Q: What is the target?

A: PhnH, a protein of the phosphonate C-P lyase system in Gammaproteobacteria.

Q: And the site?

A: A surface of helices and loops that mixes hydrophobic and charged side chains. All structures and outcomes here are computed rather than measured.

Q: The target sequence is: MTMIDVIWQPEFQQAAFRCLVEAYSRPGQINVLPASDSHSAIGVLATLIDGESSLADPHQLLDNGDCLRLQIKPVAPERAAFILCQGTRMVDFEPLLGTLASPEQGATLVLVLDALNGGDRSYQLTGPGIETTVQIAPQGLDKSWFKQRANWNCAFPLGVDMLLTSEAGILALPRTTLIKEID

The starting design, a 70-residue minibinder, is: MASKEEKLEEAFEEYRKDQREGLKLVFYIAMKMEEDGDSFEEYFEKIEEVLEEFDKQAEKYIEEVKEELD

In silico complex, binder last:
């Protein structure tokens, strides 16, 4: 039988968590996860989700083996702490935004993109963890995601955090990051 | 008195709890920078502290797994 995929092993998850902290602390920076046989989005979920977490998979990106390993049945995106989405799809749900007492309960959106750079639209980022500005050009991201993110995050500290993923890379956009499209 | 399997389950649960708490701490550090106007350097000093603590917890968990395998 094949070996257990490394994403479920503690050494991978330790290194992946360090990449996640780096990504969240330096928004817009592309970080490469440790090598594995799984897409980085699945590696992120394996690292962050436990039995008390809720997950939505509205675009059916997880197979049955992934769901079994995560020990979770997906729920509606309006009730999930984590929402795994295909970036090319339009946004069609309202995520949890948290409360003033518990803003950390806002959803984390994990988006699967074609690539983290080389897209048709460029964006300028500012905010905590960014010294001046950072520019990104995600590829395979429907325009509705950043449009809706602006609406969801307009009443800080309420809002959502986004994690953009490619095969091996991650790029975080915490709710504290301001995103402006570059014409 | 705890069985080998129970010890491994307990260690795994603690490790997963530490990961959740660590990510929440990164969230609150970013909020504090936004609210308090911490400098870029102060922000990353706090991030480094989170990473050091997480590394200690991960090392502890990995050692516990190795001991139980032998």
């Amino acid at each position: 039988m094949t070996m257990i995929d490394v994403i479920w092993q503690p050494e991978f998850q330790q290194a992946a968590f360090r990449c996640l902290v780096e990504a969240y602390s330096r928004p817009g920076q592309i970080n490469v996860l440790p090598a594995s046989d799984s897409h980085s989005a699945i590696g992120v979920l394996a690292t962050l989700i436990d039995g008390e977490s809720s997950l939505a998979d509205p675009h059916q990106l997880l197979d049955n083996g992934d769901c079994l390993r995560l020990q979770i049945k997906p729920v509606a995106p309006e009730r999930a702490a984590f929402i795994l989405c295909q970036g090319t799809r339009m946004v069609d749900f309202e995520p949890l935004l948290g409360t003033l007492a518990s803003p950390e309960q806002g959803a984390t959106l994990v988006l699967v993109l074609d690539a983290l750079n080389g897209g048709d639209r460029s964006y300028q980022l500012t905010g905590p963890g960014i010294e001046t500005t950072v520019q990104i050009a995600p590829q395979g991201l429907d325009k509705s995601w950043f449009k809706q993110r602006a609406n969801w995050n307009c009443a800080f500290p309420l809002g959502v955090d986004m994690l953009l993923t490619s095969e091996a890379g991650i790029l975080a956009l915490p709710r504290t990051t301001l995103i402006k499209e570059i014409d | 008195m705890a069985s080998k399997e129970e010890k491994l389950e307990e260690a795994f649960e603690e490790y997963r709890k530490d990961q959740r708490e660590g990510l929440k701490l990164v969230f609150y550090i970013a909020m504090k920078m936004e609210e308090d106007g911490d400098s870029f350097e102060e922000y990353f000093e706090k991030i480094e502290e989170v990473l050091e603590e997480f590394d200690k917890q991960a090392e502890k968990y990995i050692e516990e797994v190795k001991e139980e395998l032998d």

How do they fit together?

A: The predictions give this two-helix binder no reliable placement on the target. It serves as the reference until a round improves on it.

Q: For round 1, predict the consequence of Y43F in the binder for target engagement.

A: Probably no change in engagement. This second-helix position loses its hydroxyl and keeps its ring. The binder's placement is uncertain either way, and the reference stays.

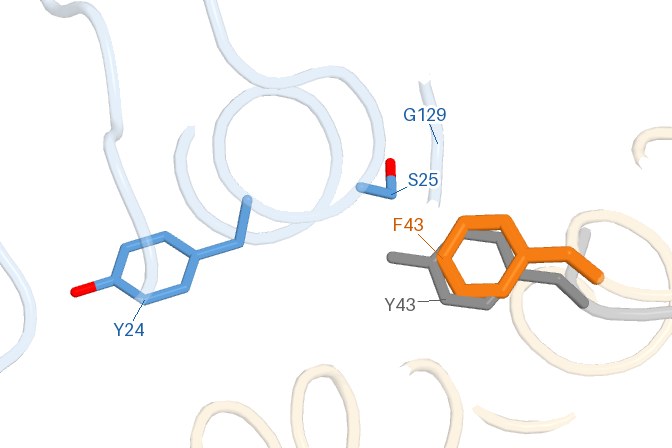
Y43F near target Y24, S25 and G129, with the old side chain gray, the new one orange and target residues blue. Dashes in these pictures mark polar contacts in a single prediction; the text follows the consensus of the predictions, so the two can differ.

Q: Round 2 is L23Q+M33L. Is it worth making?

A: Probably not; binding is predicted to fall. In the first helix, a hydrophobic leucine turns polar and a flexible methionine becomes branched. With no dependable contacts before or after, neither change can be singled out, and both are dropped.

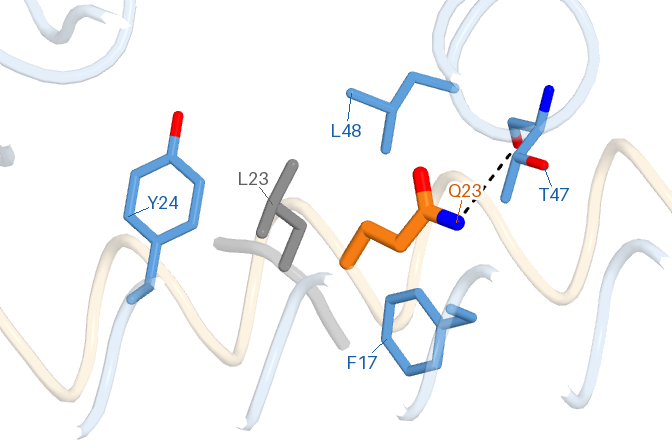
L23Q with target F17, Y24, T47 and L48.

Q: Classify the effect of R20Y+A30L, round 3, on affinity.

A: Detrimental, by prediction. The first helix loses a positive charge and gains bulk at a small alanine. Either might matter, but the binder still has no settled position to show which.

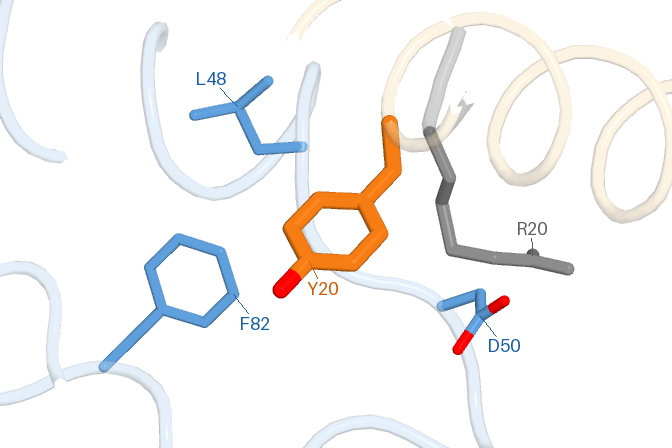
R20Y with target L48, D50 and F82.

Q: Estimate whether D55T+A58V improves, impairs or maintains binding in round 4.

A: It is expected to impair it. The second helix loses an acid and gains two beta-branched residues, which generally suit helices poorly. That is a possible cause, with no reliable contacts to support it.

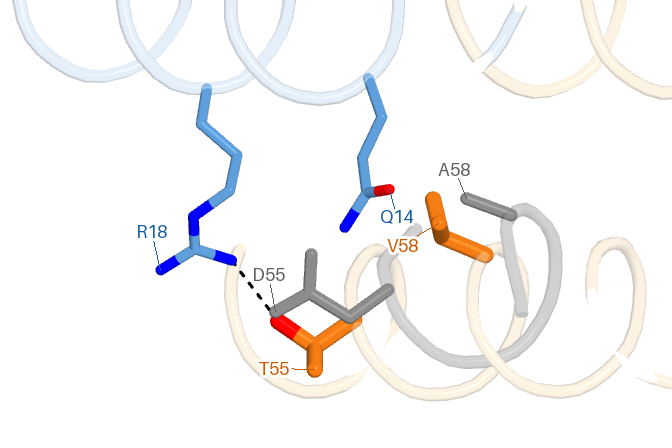
D55T+A58V with target Q14 and R18.

Q: Is Y43R, in round 5, likely to strengthen binding?

A: No, it is predicted to weaken it. A flexible, charged chain replaces the ring, and the docking stays unresolved. Since phenylalanine is tolerated here, the position may prefer an aromatic side chain.

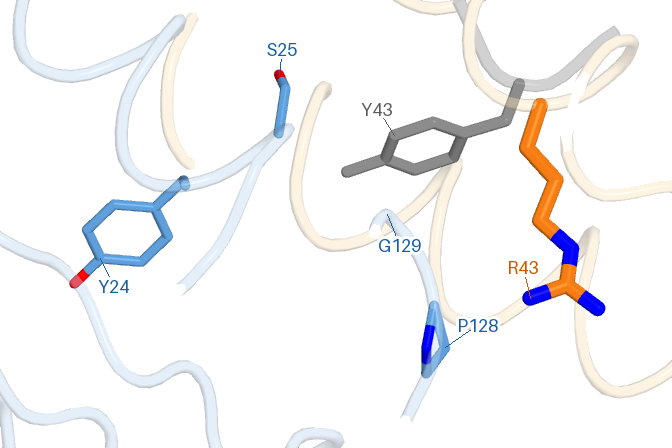
Y43R with target Y24, S25, P128 and G129.

Q: What does round 6, I47F+F54Y, do to engagement?

A: Weaker engagement is predicted. Both changes enlarge hydrophobic residues of the second helix, one with a ring and the other with a hydroxyl. Crowding is conceivable, but the models are too uncertain to locate any.

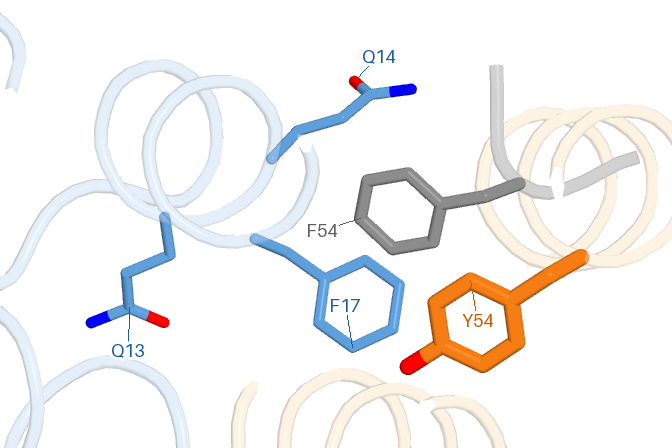
F54Y with target Q13, Q14 and F17.

Q: Is Y15I+L51D worthwhile in round 7?

A: Probably not; a drop in binding is expected. The first helix loses an aromatic ring, and a leucine in the second becomes an acid, which would be costly to bury. No trustworthy interface emerges to separate the two effects.

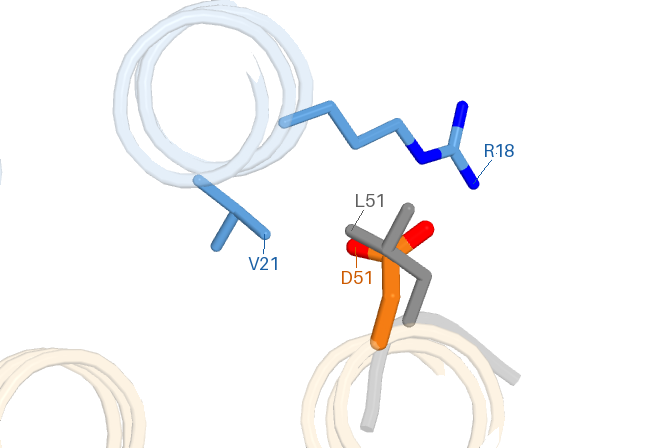
L51D with target R18 and V21.

Q: Is round 8, G22K+V26M, enhancing, neutral or detrimental?

A: Detrimental to predicted affinity. The two positions lie about a turn apart on the first helix, and both get longer side chains. Space may be limited there, though the binder remains unplaced.

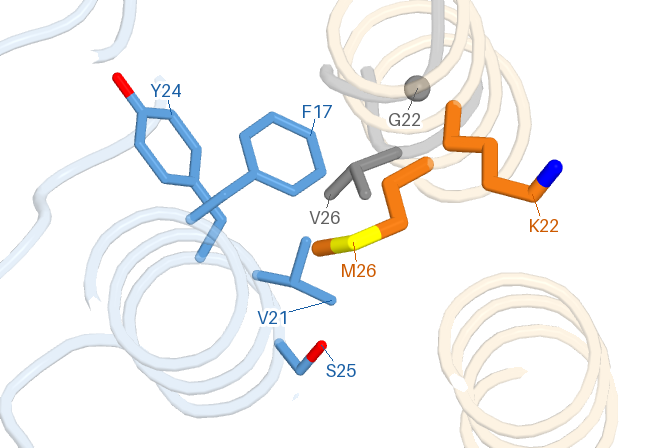
G22K+V26M with target F17, V21, Y24 and S25.

Q: What is the estimate for F54Y+D55F in round 9?

A: It likely impairs modelled binding. The second helix gains a hydroxyl and trades an acid for a ring, without finding a firm footing. F54Y and the loss of D55 have each now appeared in two unfavorable pairs, but neither is tested alone.

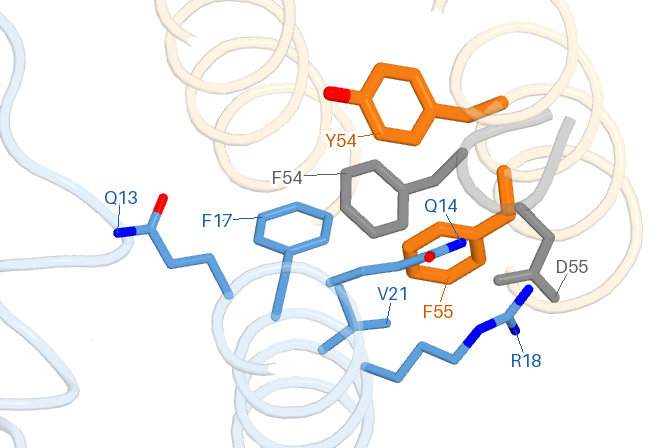
F54Y+D55F with target Q13, Q14, F17, R18 and V21.

Q: Would K24G+I62L strengthen binding in round 10?

A: No, the prediction is weaker binding. Glycine could loosen the first helix, while the swap in the second only moves a branch point. There are no reliable contacts to confirm that reading.

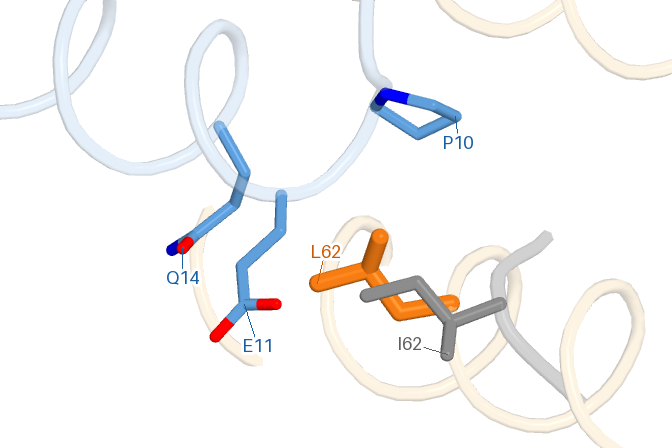
I62L with target P10, E11 and Q14.

Q: Predict the consequence of F40Y+Y43V for round 11.

A: Probably weaker engagement. Early in the second helix, one ring gains a hydroxyl and another gives way to a small valine. The placement is still doubtful. The result fits an aromatic preference at position 43, although F40Y could be responsible.

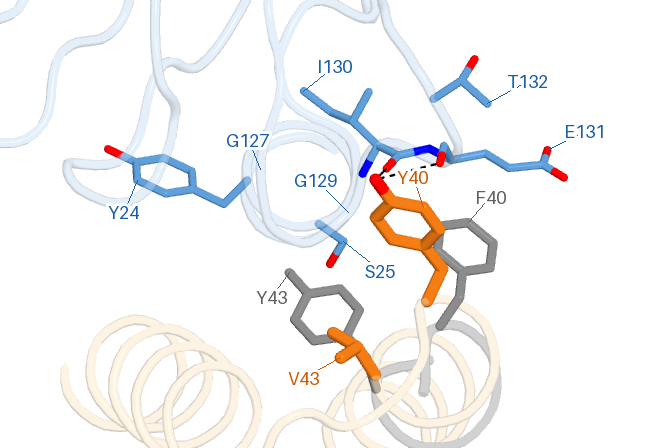
F40Y+Y43V with target Y24, S25, G129, I130 and E131.

Q: Round 12 brings Y28F. Worth it?

A: Not for binding; no real change is expected. Removing this first-helix hydroxyl leaves the binder as unsettled as before, so the reference keeps its tyrosine.

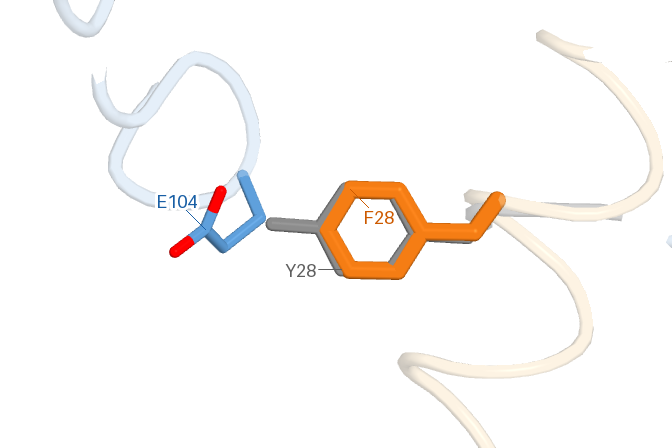
Y28F with target E104.

Q: How would you classify R16M in round 13?

A: Neutral, as predicted affinity goes. The first-helix arginine has no assignable partners in the reference, whereas methionine brushes target Q13, A46, T47 and I49. Such light contact apparently adds little, and the change is not kept.

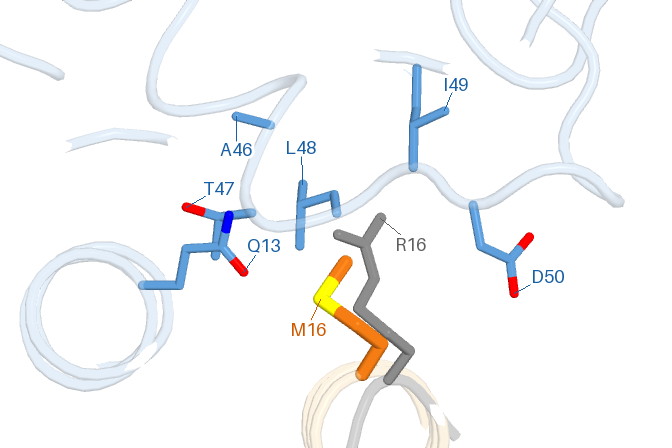
R16M with target Q13, A46, T47, I49 and D50.

Q: Does Y15H+I47Y improve, impair or maintain binding in round 14?

A: It is predicted to impair it. The first helix gets a smaller, more polar ring and the second a bulky one, with no credible docking. Both positions also feature in earlier unfavorable pairs, which suggests, without proving, that the original residues suit them.

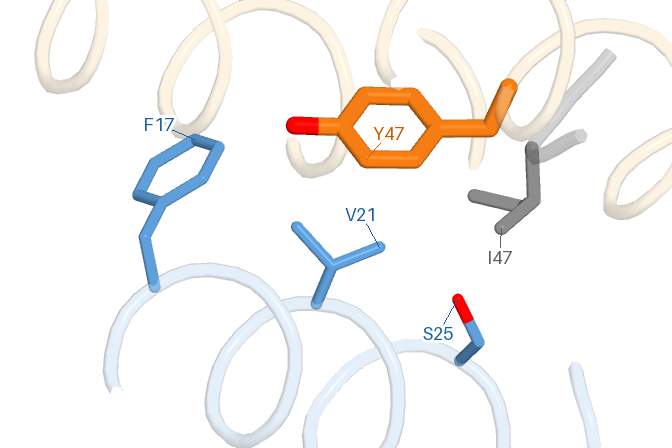
I47Y with target F17, V21 and S25.

Q: Is Q19E likely to strengthen binding in round 15?

A: No, it is predicted to be neutral. This first-helix glutamine has no defined contacts, and the similarly shaped glutamate only grazes target Q13 and Q14. The added charge seems to bring nothing, so the starting design remains the reference.

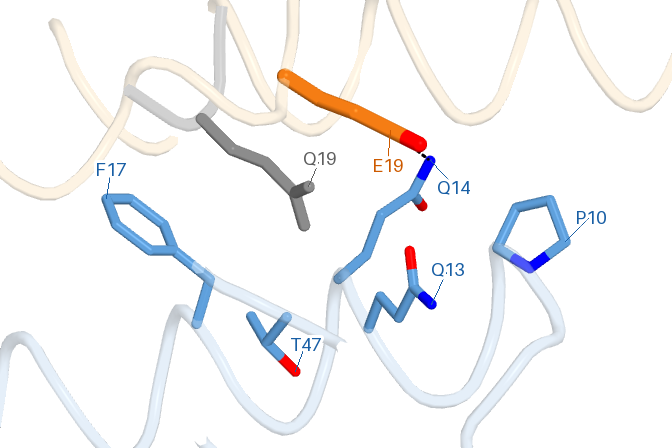
Q19E with target P10, Q13, Q14, F17 and T47.

Q: For round 16, predict the consequence of K7R+Q19L.

A: Much stronger engagement is predicted, and this becomes the reference. Neither first-helix position had dependable contacts before. Now L19 rests against the ring of target F17, while R7 makes no lasting contact with the target. Leucine plausibly offers F17 a hydrophobic partner that glutamine and glutamate cannot. That makes Q19L the likelier cause, but the changes come together, so a contribution from K7R remains possible.

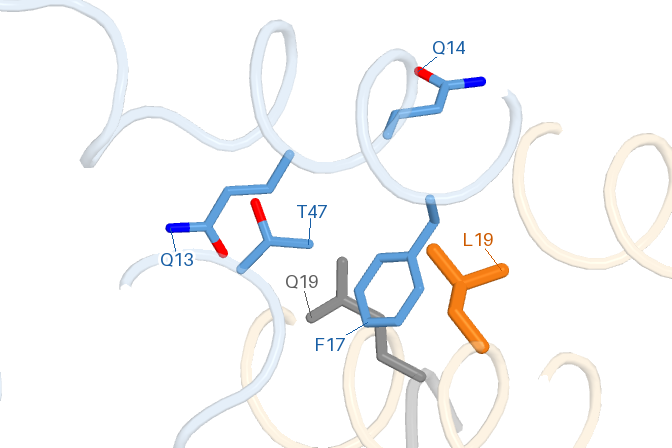
Q19L with target Q13, Q14, F17 and T47.

Q: Is I62T worth making in round 17?

A: Probably, yes. A gain in binding is predicted, and the change joins K7R+Q19L in the reference. Neither isoleucine nor the smaller, polar threonine holds a contact with the target from this spot late in the second helix. Elsewhere, binder E34 comes to lie against target T176. The effect may be indirect, since local contacts do not explain it.

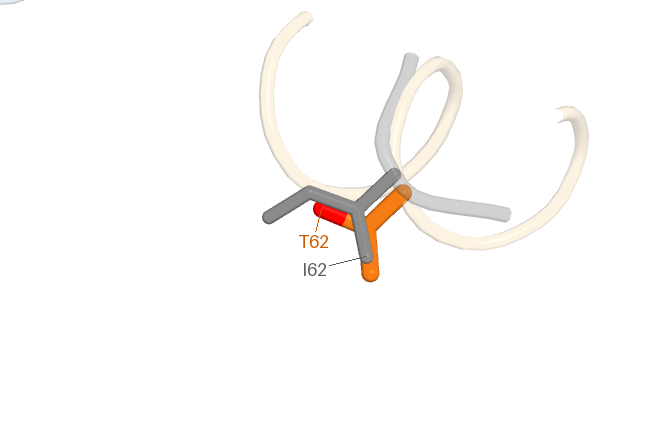
I62T, with no target residue close enough to be drawn.

Q: Classify the effect of M33L in round 18.

A: Strongly detrimental to predicted affinity, so the reference stands. In the first helix, M33 leans on target P128, and leucine loses that contact. Binder F27 also leaves target P103, E104 and R175 and meets Y24 instead. Methionine's longer, flexible chain probably reaches the proline where leucine cannot, and may help seat this end of the helix. M33L is also part of the unfavorable pair in round 2.

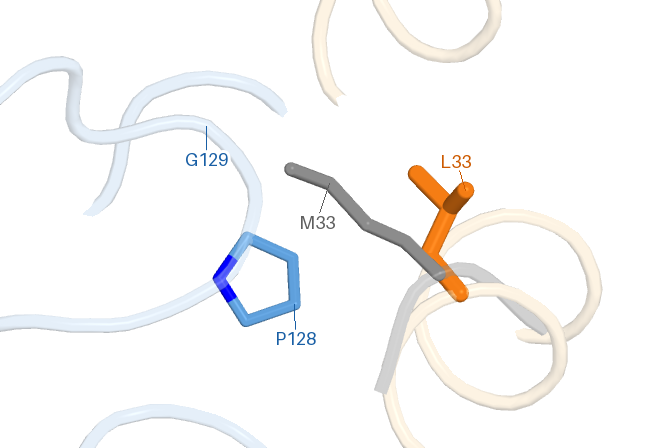
M33L with target P128 and G129.

Q: Which design is best overall?

A: The one carrying K7R+Q19L+I62T. It is predicted to bind far better than the starting design, and its modelled interface is confident.

Its sequence is: MASKEERLEEAFEEYRKDLREGLKLVFYIAMKMEEDGDSFEEYFEKIEEVLEEFDKQAEKYTEEVKEELD

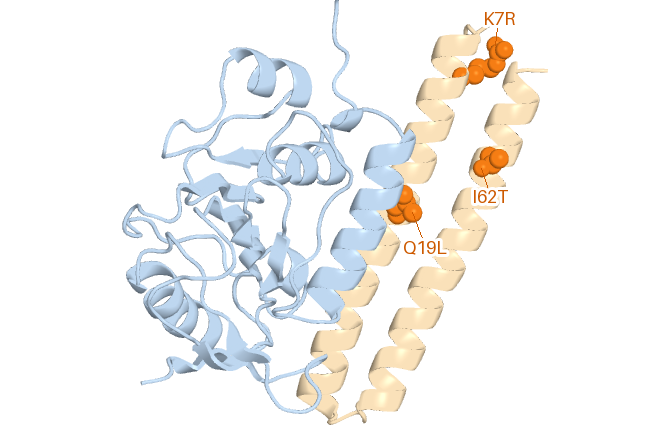
The final complex, with the target pale blue, the binder pale orange and side chains that differ from the start as orange spheres.

Q: What does this target want from a binder?

A: The predictions favor hydrophobic cover along the target helix bearing F17, V21 and S25. Binder L19 and F54 meet F17, and L23, V26, L51 and F54 gather around V21. Binder F44 and I47 lie against S25, as does Y43, which also hydrogen-bonds to its backbone.

The neighboring surface takes rings and methionines. Binder A30, M33 and Y43 contact target P128, and F40 covers G129 to E131. Binder F27 and M31 share target P103, while M31, E34 and E35 touch F156. At the other end, binder F12 and Y61 meet target P10.

Polar partners complete the modelled interface. Binder R20 forms a salt bridge with target D50, and binder D55 forms one with target R18. Binder Y15 hydrogen-bonds to target Q14, and binder Y28 to target E104. Binder R16 bonds to target Q13 and the backbone of A46, T47 and I49. The need for these bonds is unproven, since R16M, Y28F and Y43F are neutral in the poorly placed starting design.

Q: And what should a designer keep or avoid?

A: The predictions favor keeping R7 and L19 together, threonine at 62, methionine at 33 and an aromatic ring at 43. Of the single changes, they disfavor leucine at 33 most strongly, and also arginine at 43. More tentatively, because the evidence comes from pairs, they argue against polar residues at 23 and 51, extra bulk at 26, 30, 47 and 54, and removing the charges at 20 and 55.